# Fitting a nanobody to the ICEBs1 excisionase

The chemical problem at this site was a mixed surface. Its helices and loops placed aliphatic and aromatic side chains among lysines and glutamates, so a binder had to cover greasy patches without burying charges or polar backbone groups unpaired. The target was the ICEBs1 excisionase from Eubacteriales, possibly one domain of it, and the binder was a 123-residue nanobody.

Target sequence: MDDKVSVKTKEDYPIILTPSHVAEIMGCCSTSATKYINEANLELKRRGLLVNIIKNARIPRDRFFEIYGI

Starting nanobody: QVQLVESGGGLVQAGGSLRLSCAASGRTDDIYAMGWFRQAPGKERESVAAINRNGGVAHYADSVKGRFTISRDNSKNTVYLQMNSLKPEDTAVYYCAARTFRFSSGGLTDYYWGQGTQVTVSS

Folding the sequences together gives this model.
């Protein structure tokens, strides 16, 4: 049976995403994953949903999936 | 820049199955996700399913979980939507969609859309 065993969904990820999670989600390397996180956090800051997250690339899972429409 | 061509729609009886295909061409390098939306008459377009560039992560609307499966062929830039146990309420125009991100030019772009393919489920 080759069904959905190897395919993950949003619910398979923790509430806060790291670059390792985002690399898997976006199918990219760690450098690109950090850029996705930073761009999404800048968008959250523009929306007034975030004050500052600069030193550790982290993002709320549900916001990440919402911003990138995945 | 990106062109999406859907196929596989049609008329089917309730309980039946269809498989939709969407082929992407053009500047596909920046596509990070592809998927399907649908729009029934008098309703807003809604997300149905999405899949990442390597096929390892997918999302489904609650109304289709367990019945629809999105997949992709990485060698062809093609995504598929297998629709099983179809219901009359699945009747809609189904649109392939692609989303891109441009690291060098500052980010997220709008959706790219196919022309749509009609799916009609009769009772």
């Amino acid at each position: 049976m080759d069904d959905k065993v190897s395919v993950k969904t949003k619910e398979d990820y923790p509430i806060i995403l790291t670059p390792s999670h985002v690399a898997e989600i976006m199918g990219c390397c760690s450098t690109s994953a950090t850029k996705y996180i930073n761009e999404a956090n800048l968008e959250l800051k523009r929306r007034g949903l975030l004050v500052n997250i600069i030193k550790n690339a982290r993002i709320p899972r549900d916001r990440f999936f919402e911003i990138y429409g995945i | 820049q990106v062109q999406l061509v859907e196929s596989g729609g049609g008329l089917v009886q309730a309980g039946g199955s269809l498989r939709l295909s969407c082929a992407a061409s053009g500047r596909t390098d920046d596509i990070y996700a592809m998927g399907w939306f649908r729009q029934a008459p008098g309703k807003e377009r809604e997300s149905v399913a999405a899949i990442n560039r390597n096929g390892g992560v997918a999302h489904y609307a609650d109304s289709v979980k367990g019945r629809f499966t999105i997949s992709r062929d990485n060698s062809k830039n093609t995504v598929y939507l297998q629709m099983n146990s179809l219901k009359p309420e699945d009747t809609a125009v189904y649109y392939c969609a692609a989303r891109t991100f441009r690291f060098s030019s500052g980010g997220l772009t709008d959706y790219y859309w196919g022309q749509g393919t009609q799916v009609t489920v009769s009772s």

Every structure here, and every gain, loss or tie, was computed rather than measured. Numbering runs sequentially along each chain, without an antibody scheme, and residues belong to the nanobody unless labelled as the target's. Each variant was built on and compared with the best design so far, the incumbent.

## 1. Y32R/L108F

Y32 in CDR1 lay against target M26 and Y68 and hydrogen bonded to the backbone of the latter. L108 in CDR3 rested on target I67 and Y68.

This form was predicted to perform far worse than the incumbent, and no reliable complex emerged. Arginine may have been a poor substitute for a ring on that nonpolar patch, or phenylalanine may have crowded it.

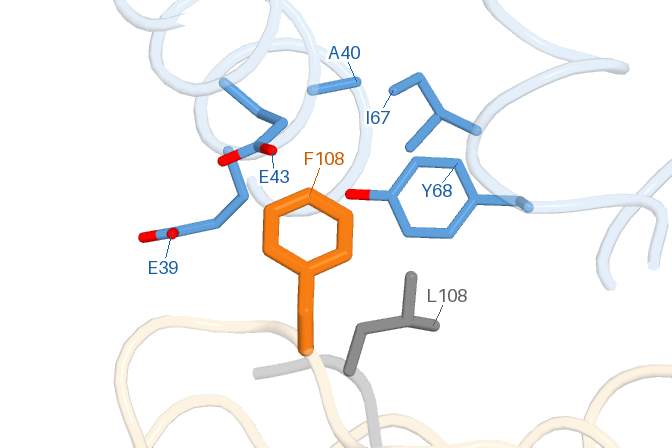
L108F near target E39, I67 and Y68, with the old side chain gray, the new one orange and target residues blue. Here and below, any dashes link polar atoms that lie close in one sampled model; some don't hold up in repeat predictions, and the text doesn't count them.

## 2. R53S/V57T

Both positions lay in CDR2, with R53 against target G27 and V57 against target K8 and Y13.

The pair was computed to weaken binding sharply, leaving no dependable pose. Threonine is about the size of valine but swaps a methyl for a hydroxyl, which may have been costly to bury. Serine's shorter reach could also have contributed.

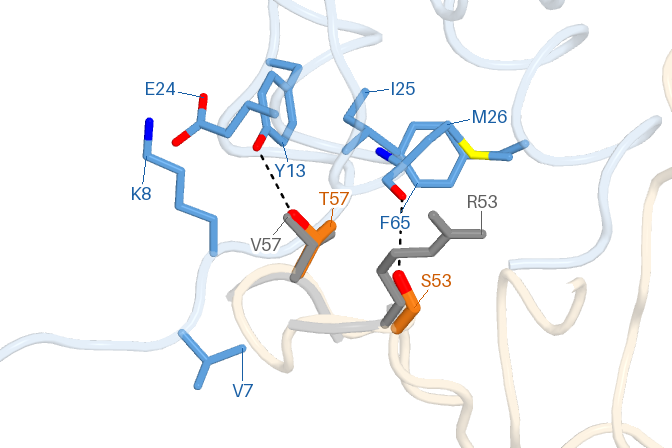
V57T and R53S with target K8, Y13, E24, I25 and M26.

## 3. G55P/V57A

G55 in CDR2 only grazed target V7, while V57 supplied the contact with target K8 and Y13.

The modelling suggested a much less potent binder, with no convincing placement. Alanine removed nonpolar bulk and proline restricted a previously flexible backbone, so either could have unseated the loop.

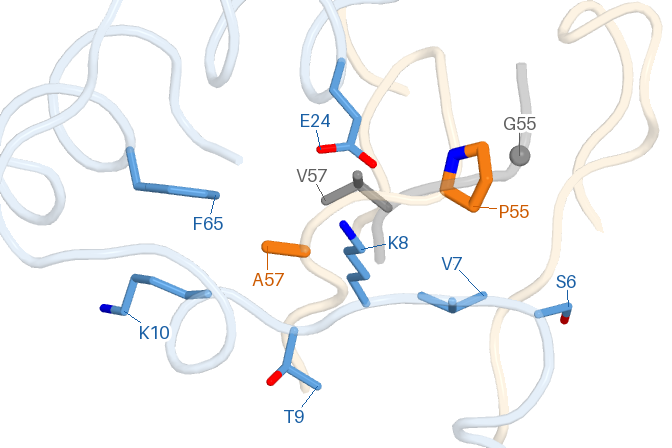
V57A and G55P with target V7, K8, T9 and K10.

## 4. N52L/A58L

In CDR2, N52 hydrogen bonded to the backbone of target E24 and I25, and A58 made a main-chain hydrogen bond with that of target K8.

Binding came out as likely looser than the incumbent's. L52 touched target I25 and L58 touched target F65, but their original hydrogen bonds were gone. G56 also lost its bond to target K8, and V57 left target K8 and Y13. New bonds from N54 and R99 to the target backbone apparently could not repay the disruption.

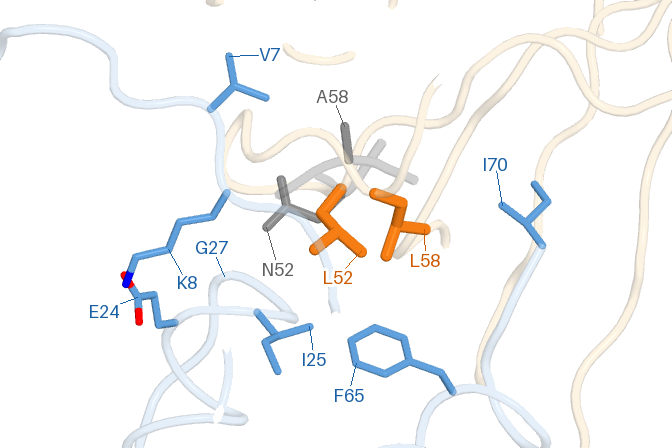
A58L and N52L with target K8, E24, I25 and F65.

## 5. R53Y/G56K

R53 sat against target G27, and G56 in CDR2 paired its backbone with that of target K8.

Put simply, the nanobody was expected to stick about as well as before, and the incumbent stayed. Y53 spread over target I25, M26 and G27, while K56 kept the backbone bond. Among other shifts, N52 lost its bond to target E24 and V57 lost touch with target K8, so gains and losses may have cancelled.

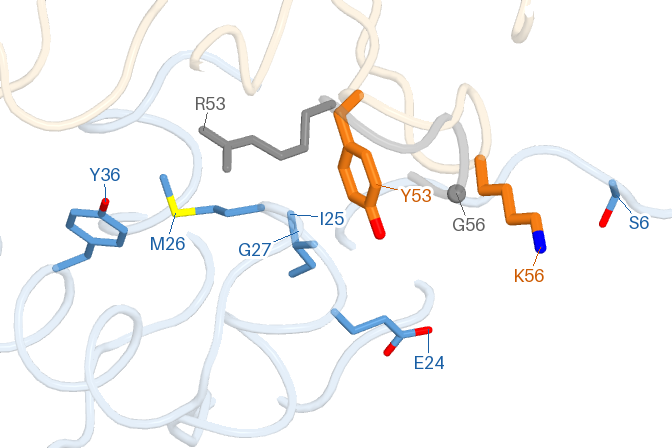
R53Y and G56K with target S6, I25, M26 and G27.

## 6. G56R/R99F

G56 contributed its backbone bond to target K8. R99 in CDR3 merely brushed target I67, Y68 and G69.

This form was predicted to outperform the incumbent and took its place. R56 preserved the backbone bond, and F99 settled against target G69. Glycine leaves its backbone exposed for a flat ring to cover, which may explain the gain, although neither replacement was tested alone.

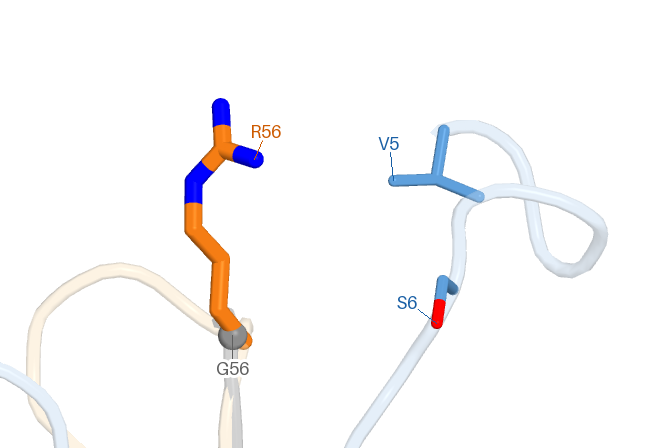
G56R beside target V5 and S6.

## 7. G55L/F103N

G55 had only marginal contact with target V7, whereas F103 in CDR3 lay on target K35 and Y36.

Together these greatly weakened modelled binding. L55 still just grazed target V7, and N103 found no stable partner. F101 also lost target E39, and V57 lost target K8. Giving up the ring without a compensating contact may have hurt, as may giving up glycine in the CDR2 turn.

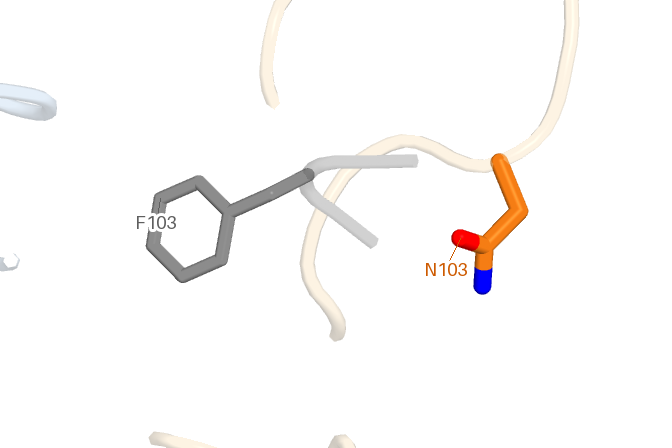
F103N, with the old binder laid onto the new pose and no target residue close enough to be drawn.

## 8. Y32S/R56H

Y32 covered target M26 and Y68 and bonded to the latter's backbone. R56 held the main-chain link to target K8.

The calculations pointed to a far less potent binder and gave no trustworthy pose. Position 56 had made its bond as glycine, lysine or arginine, so I would suspect the lost tyrosine first, without clearing histidine.

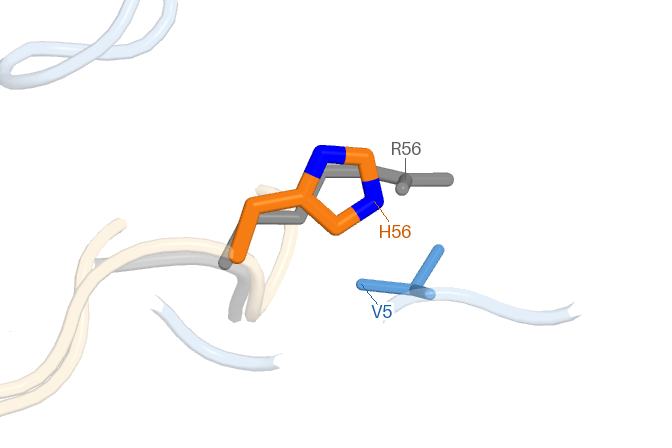
R56H beside target V5.

## 9. N52D/G106L

N52 bonded to the backbone of target E24 and I25. G106 in CDR3 was at the fringe of target E39.

The predicted result was much looser binding, with no settled complex. Aspartate resembles asparagine in shape, but its charged side chain cannot donate hydrogen bonds to backbone carbonyls. That was a plausible cause, though leucine could also have distorted CDR3.

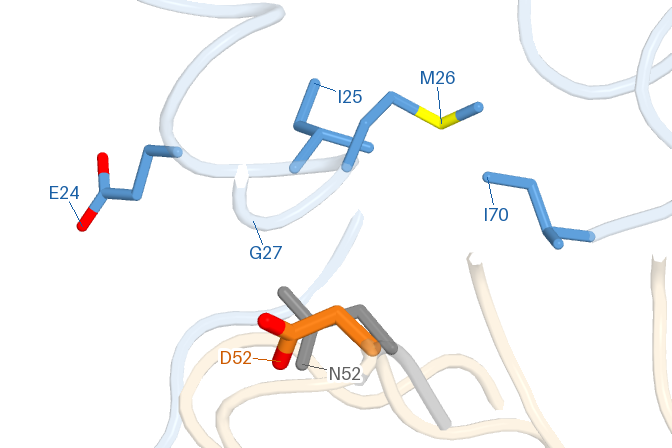
N52D with target E24, I25, M26 and G27.

## 10. A33G/G55N

A33 in CDR1 rested against target I70, and G55 skimmed target V7.

In short, this nanobody was expected to stick less tightly. G33 scarcely reached target I70, and N55 came no closer to target V7. Although N52 gained contact with target I25 and I70, H59 lost target I70 and R53 lost a bond to the backbone of target G27. Removing the alanine methyl or altering the turn may have shifted these neighbours.

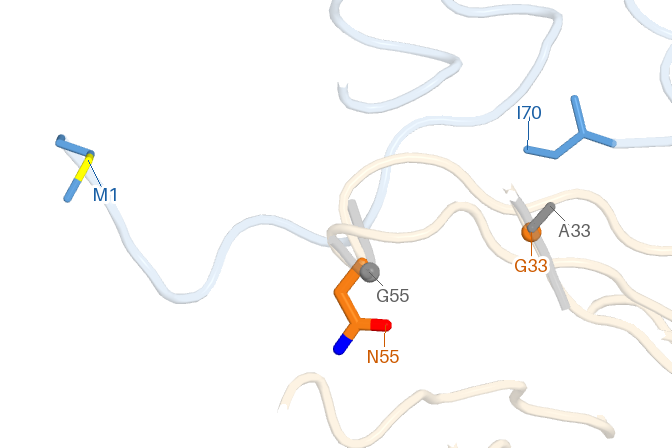
A33G and G55N with target M1 and I70.

## 11. N52R/F101Y

N52 supplied its bonds to target E24 and I25, while F101 in CDR3 sat among target Y36, E39 and Y68.

Against the target, this form was computed to fare far worse than the incumbent, and its placement was unresolved. Arginine can donate hydrogen bonds but was probably too long for asparagine's place. The added hydroxyl at 101 could not be judged separately.

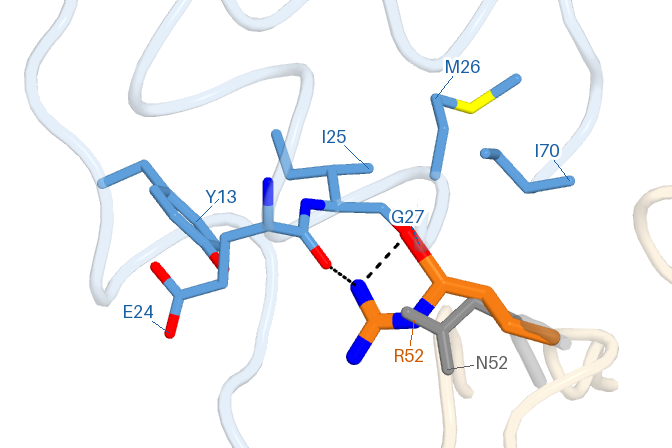
N52R with target Y13, E24, I25 and M26.

## 12. R53M/F101K

In the incumbent, R53 touched target G27 and bonded to the backbone of target M26 and G27. F101 contacted target Y36, E39 and Y68.

The pair left predicted binding about unchanged and was not kept. M53 made no lasting contact. K101 lost target Y68 but kept Y36 and formed a salt bridge with target E39, while L108 gained target I67. Lysine's hydrocarbon stem and charged tip seemed to suit an aromatic residue beside an acid, perhaps offsetting the losses.

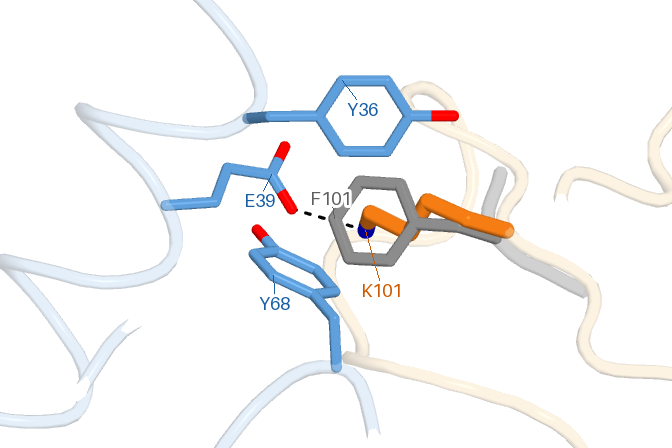
F101K with target Y36, E39 and Y68.

## 13. Y32W/G55D

Y32 combined its fit against target M26 and Y68 with a bond to the target backbone. G55 remained at the edge of target V7.

The model indicated a far less potent binder, without a credible pose. Tryptophan is aromatic but larger than tyrosine and lacks its hydroxyl, so aromaticity alone may not have sufficed. Aspartate in the turn was an equally possible cause.

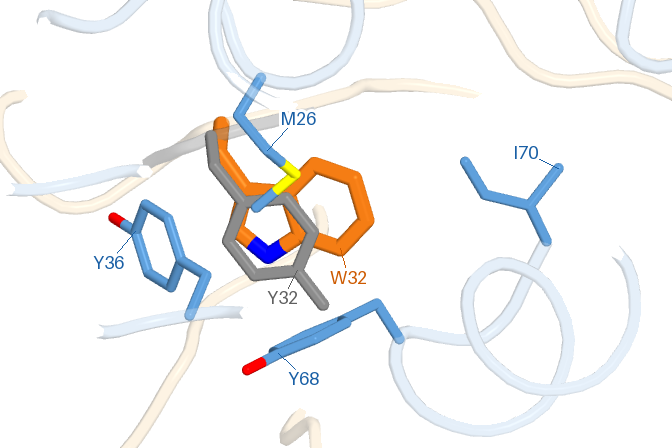
Y32W with target M26, Y36, Y68 and I70.

## 14. V57F/F103P

By this stage V57 touched target K8, Y13, E24 and I25. F103 still lay on target K35 and Y36.

Binding was estimated to be tighter, and this became the incumbent. F57 reached across target K8, T9, K10, Y13, I25, F65 and I70, whereas P103 only brushed target E39. F99 gained target I70 as A33 lost it. Filling the largely nonpolar space around 57 was the likeliest benefit, consistent with the poor showing of the threonine and alanine variants. Proline may also have helped shape CDR3, where a ring at 103 evidently was not indispensable.

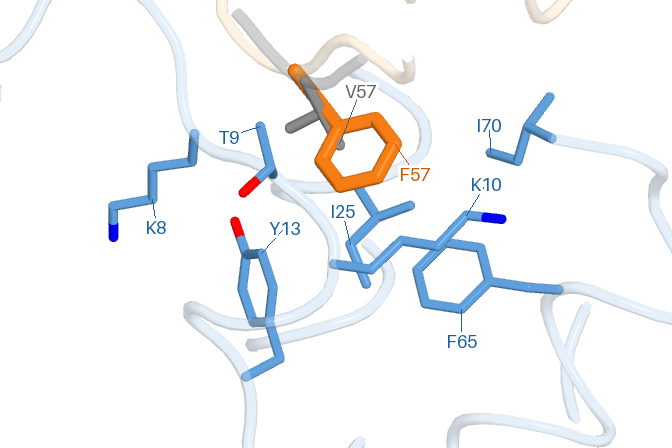
V57F with target K8, T9, K10, Y13, I25, F65 and I70.

## 15. H59T/T100V

H59 in CDR2 leaned on target I70. T100 in CDR3 had no persistent target contact.

Put simply, these replacements were predicted to make the nanobody stick more tightly, and both were carried forward. T59 touched target K10 and I70 and hydrogen bonded to the backbone of I70. R56 gained target V5 and framework K65 formed a salt bridge with target E11, although L108 lost target E43. The compact threonine may have let this edge sit closer. V100 still made no steady contact, so any contribution from it was probably indirect.

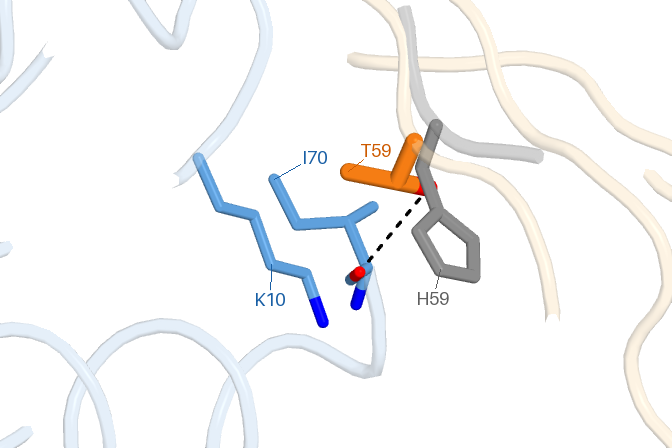
H59T with target K10 and I70.

## 16. A50K/R53Y

A50 in CDR2 was only just within reach of target I70. R53 lay on target G27 and bonded to the backbone of target M26 and G27.

This form was predicted to perform worse than the incumbent. K50 bonded to the backbone of target G69 and touched target I70, but Y53 merely skimmed target M26 and G27. Despite some gains elsewhere, T59 lost its packing against target K10 and I70, and R56 lost target V5. Since R53Y had appeared in a neutral pair earlier, lysine displacing T59 was a reasonable suspicion, though the background had also changed.

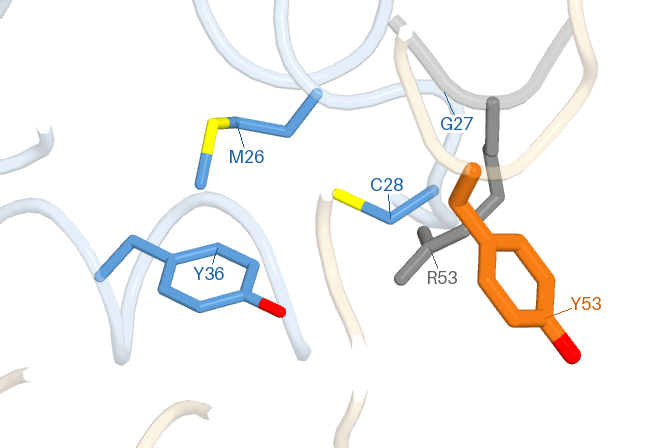
R53Y with target M26, G27, C28 and Y36.

## What the target wants

The best design was variant 15, carrying G56R/V57F/H59T/R99F/T100V/F103P. It was predicted to bind far better than the starting nanobody, with a confidently modelled interface.

Final nanobody: QVQLVESGGGLVQAGGSLRLSCAASGRTDDIYAMGWFRQAPGKERESVAAINRNGRFATYADSVKGRFTISRDNSKNTVYLQMNSLKPEDTAVYYCAAFVFRPSSGGLTDYYWGQGTQVTVSS

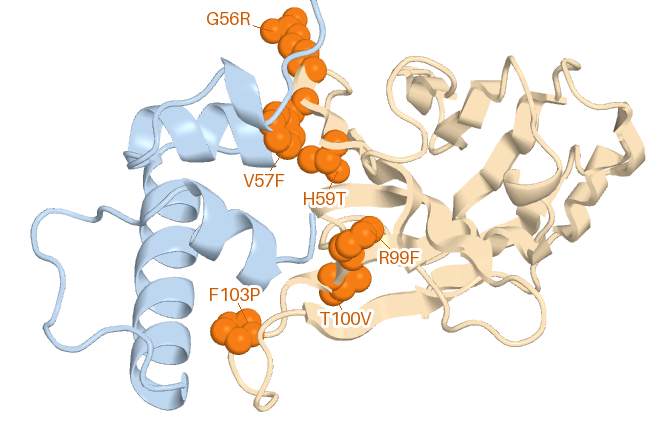
The whole final complex, with the target pale blue, the binder pale orange and side chains that differ from the start as orange spheres.

Because replacements came in pairs, individual preferences remained inferences. The predictions favored a CDR2 fastened to the target's backbone: asparagine at 52 for target E24 and I25, the main chain at 56 and 58 for target K8, and a small hydroxyl-bearing residue at 59 for target I70. Arginine at 53 added bonds but appeared more negotiable, and K65 supplied a positive partner for target E11.

They also favored aromatic cover, with tyrosine at 32 on target M26 and Y68, phenylalanine at 57 by target Y13, I25 and F65, and phenylalanine at 99 over target G69 and I70. F101 and L108 covered the helical patch around target E39 and Y68, with lysine a possible alternative at 101.

The changes to avoid, on these predictions, were replacing Y32, N52 or G55, making 57 smaller or polar, and adding bulk at 50 or 58 that gains a local contact while dislodging the rest of CDR2.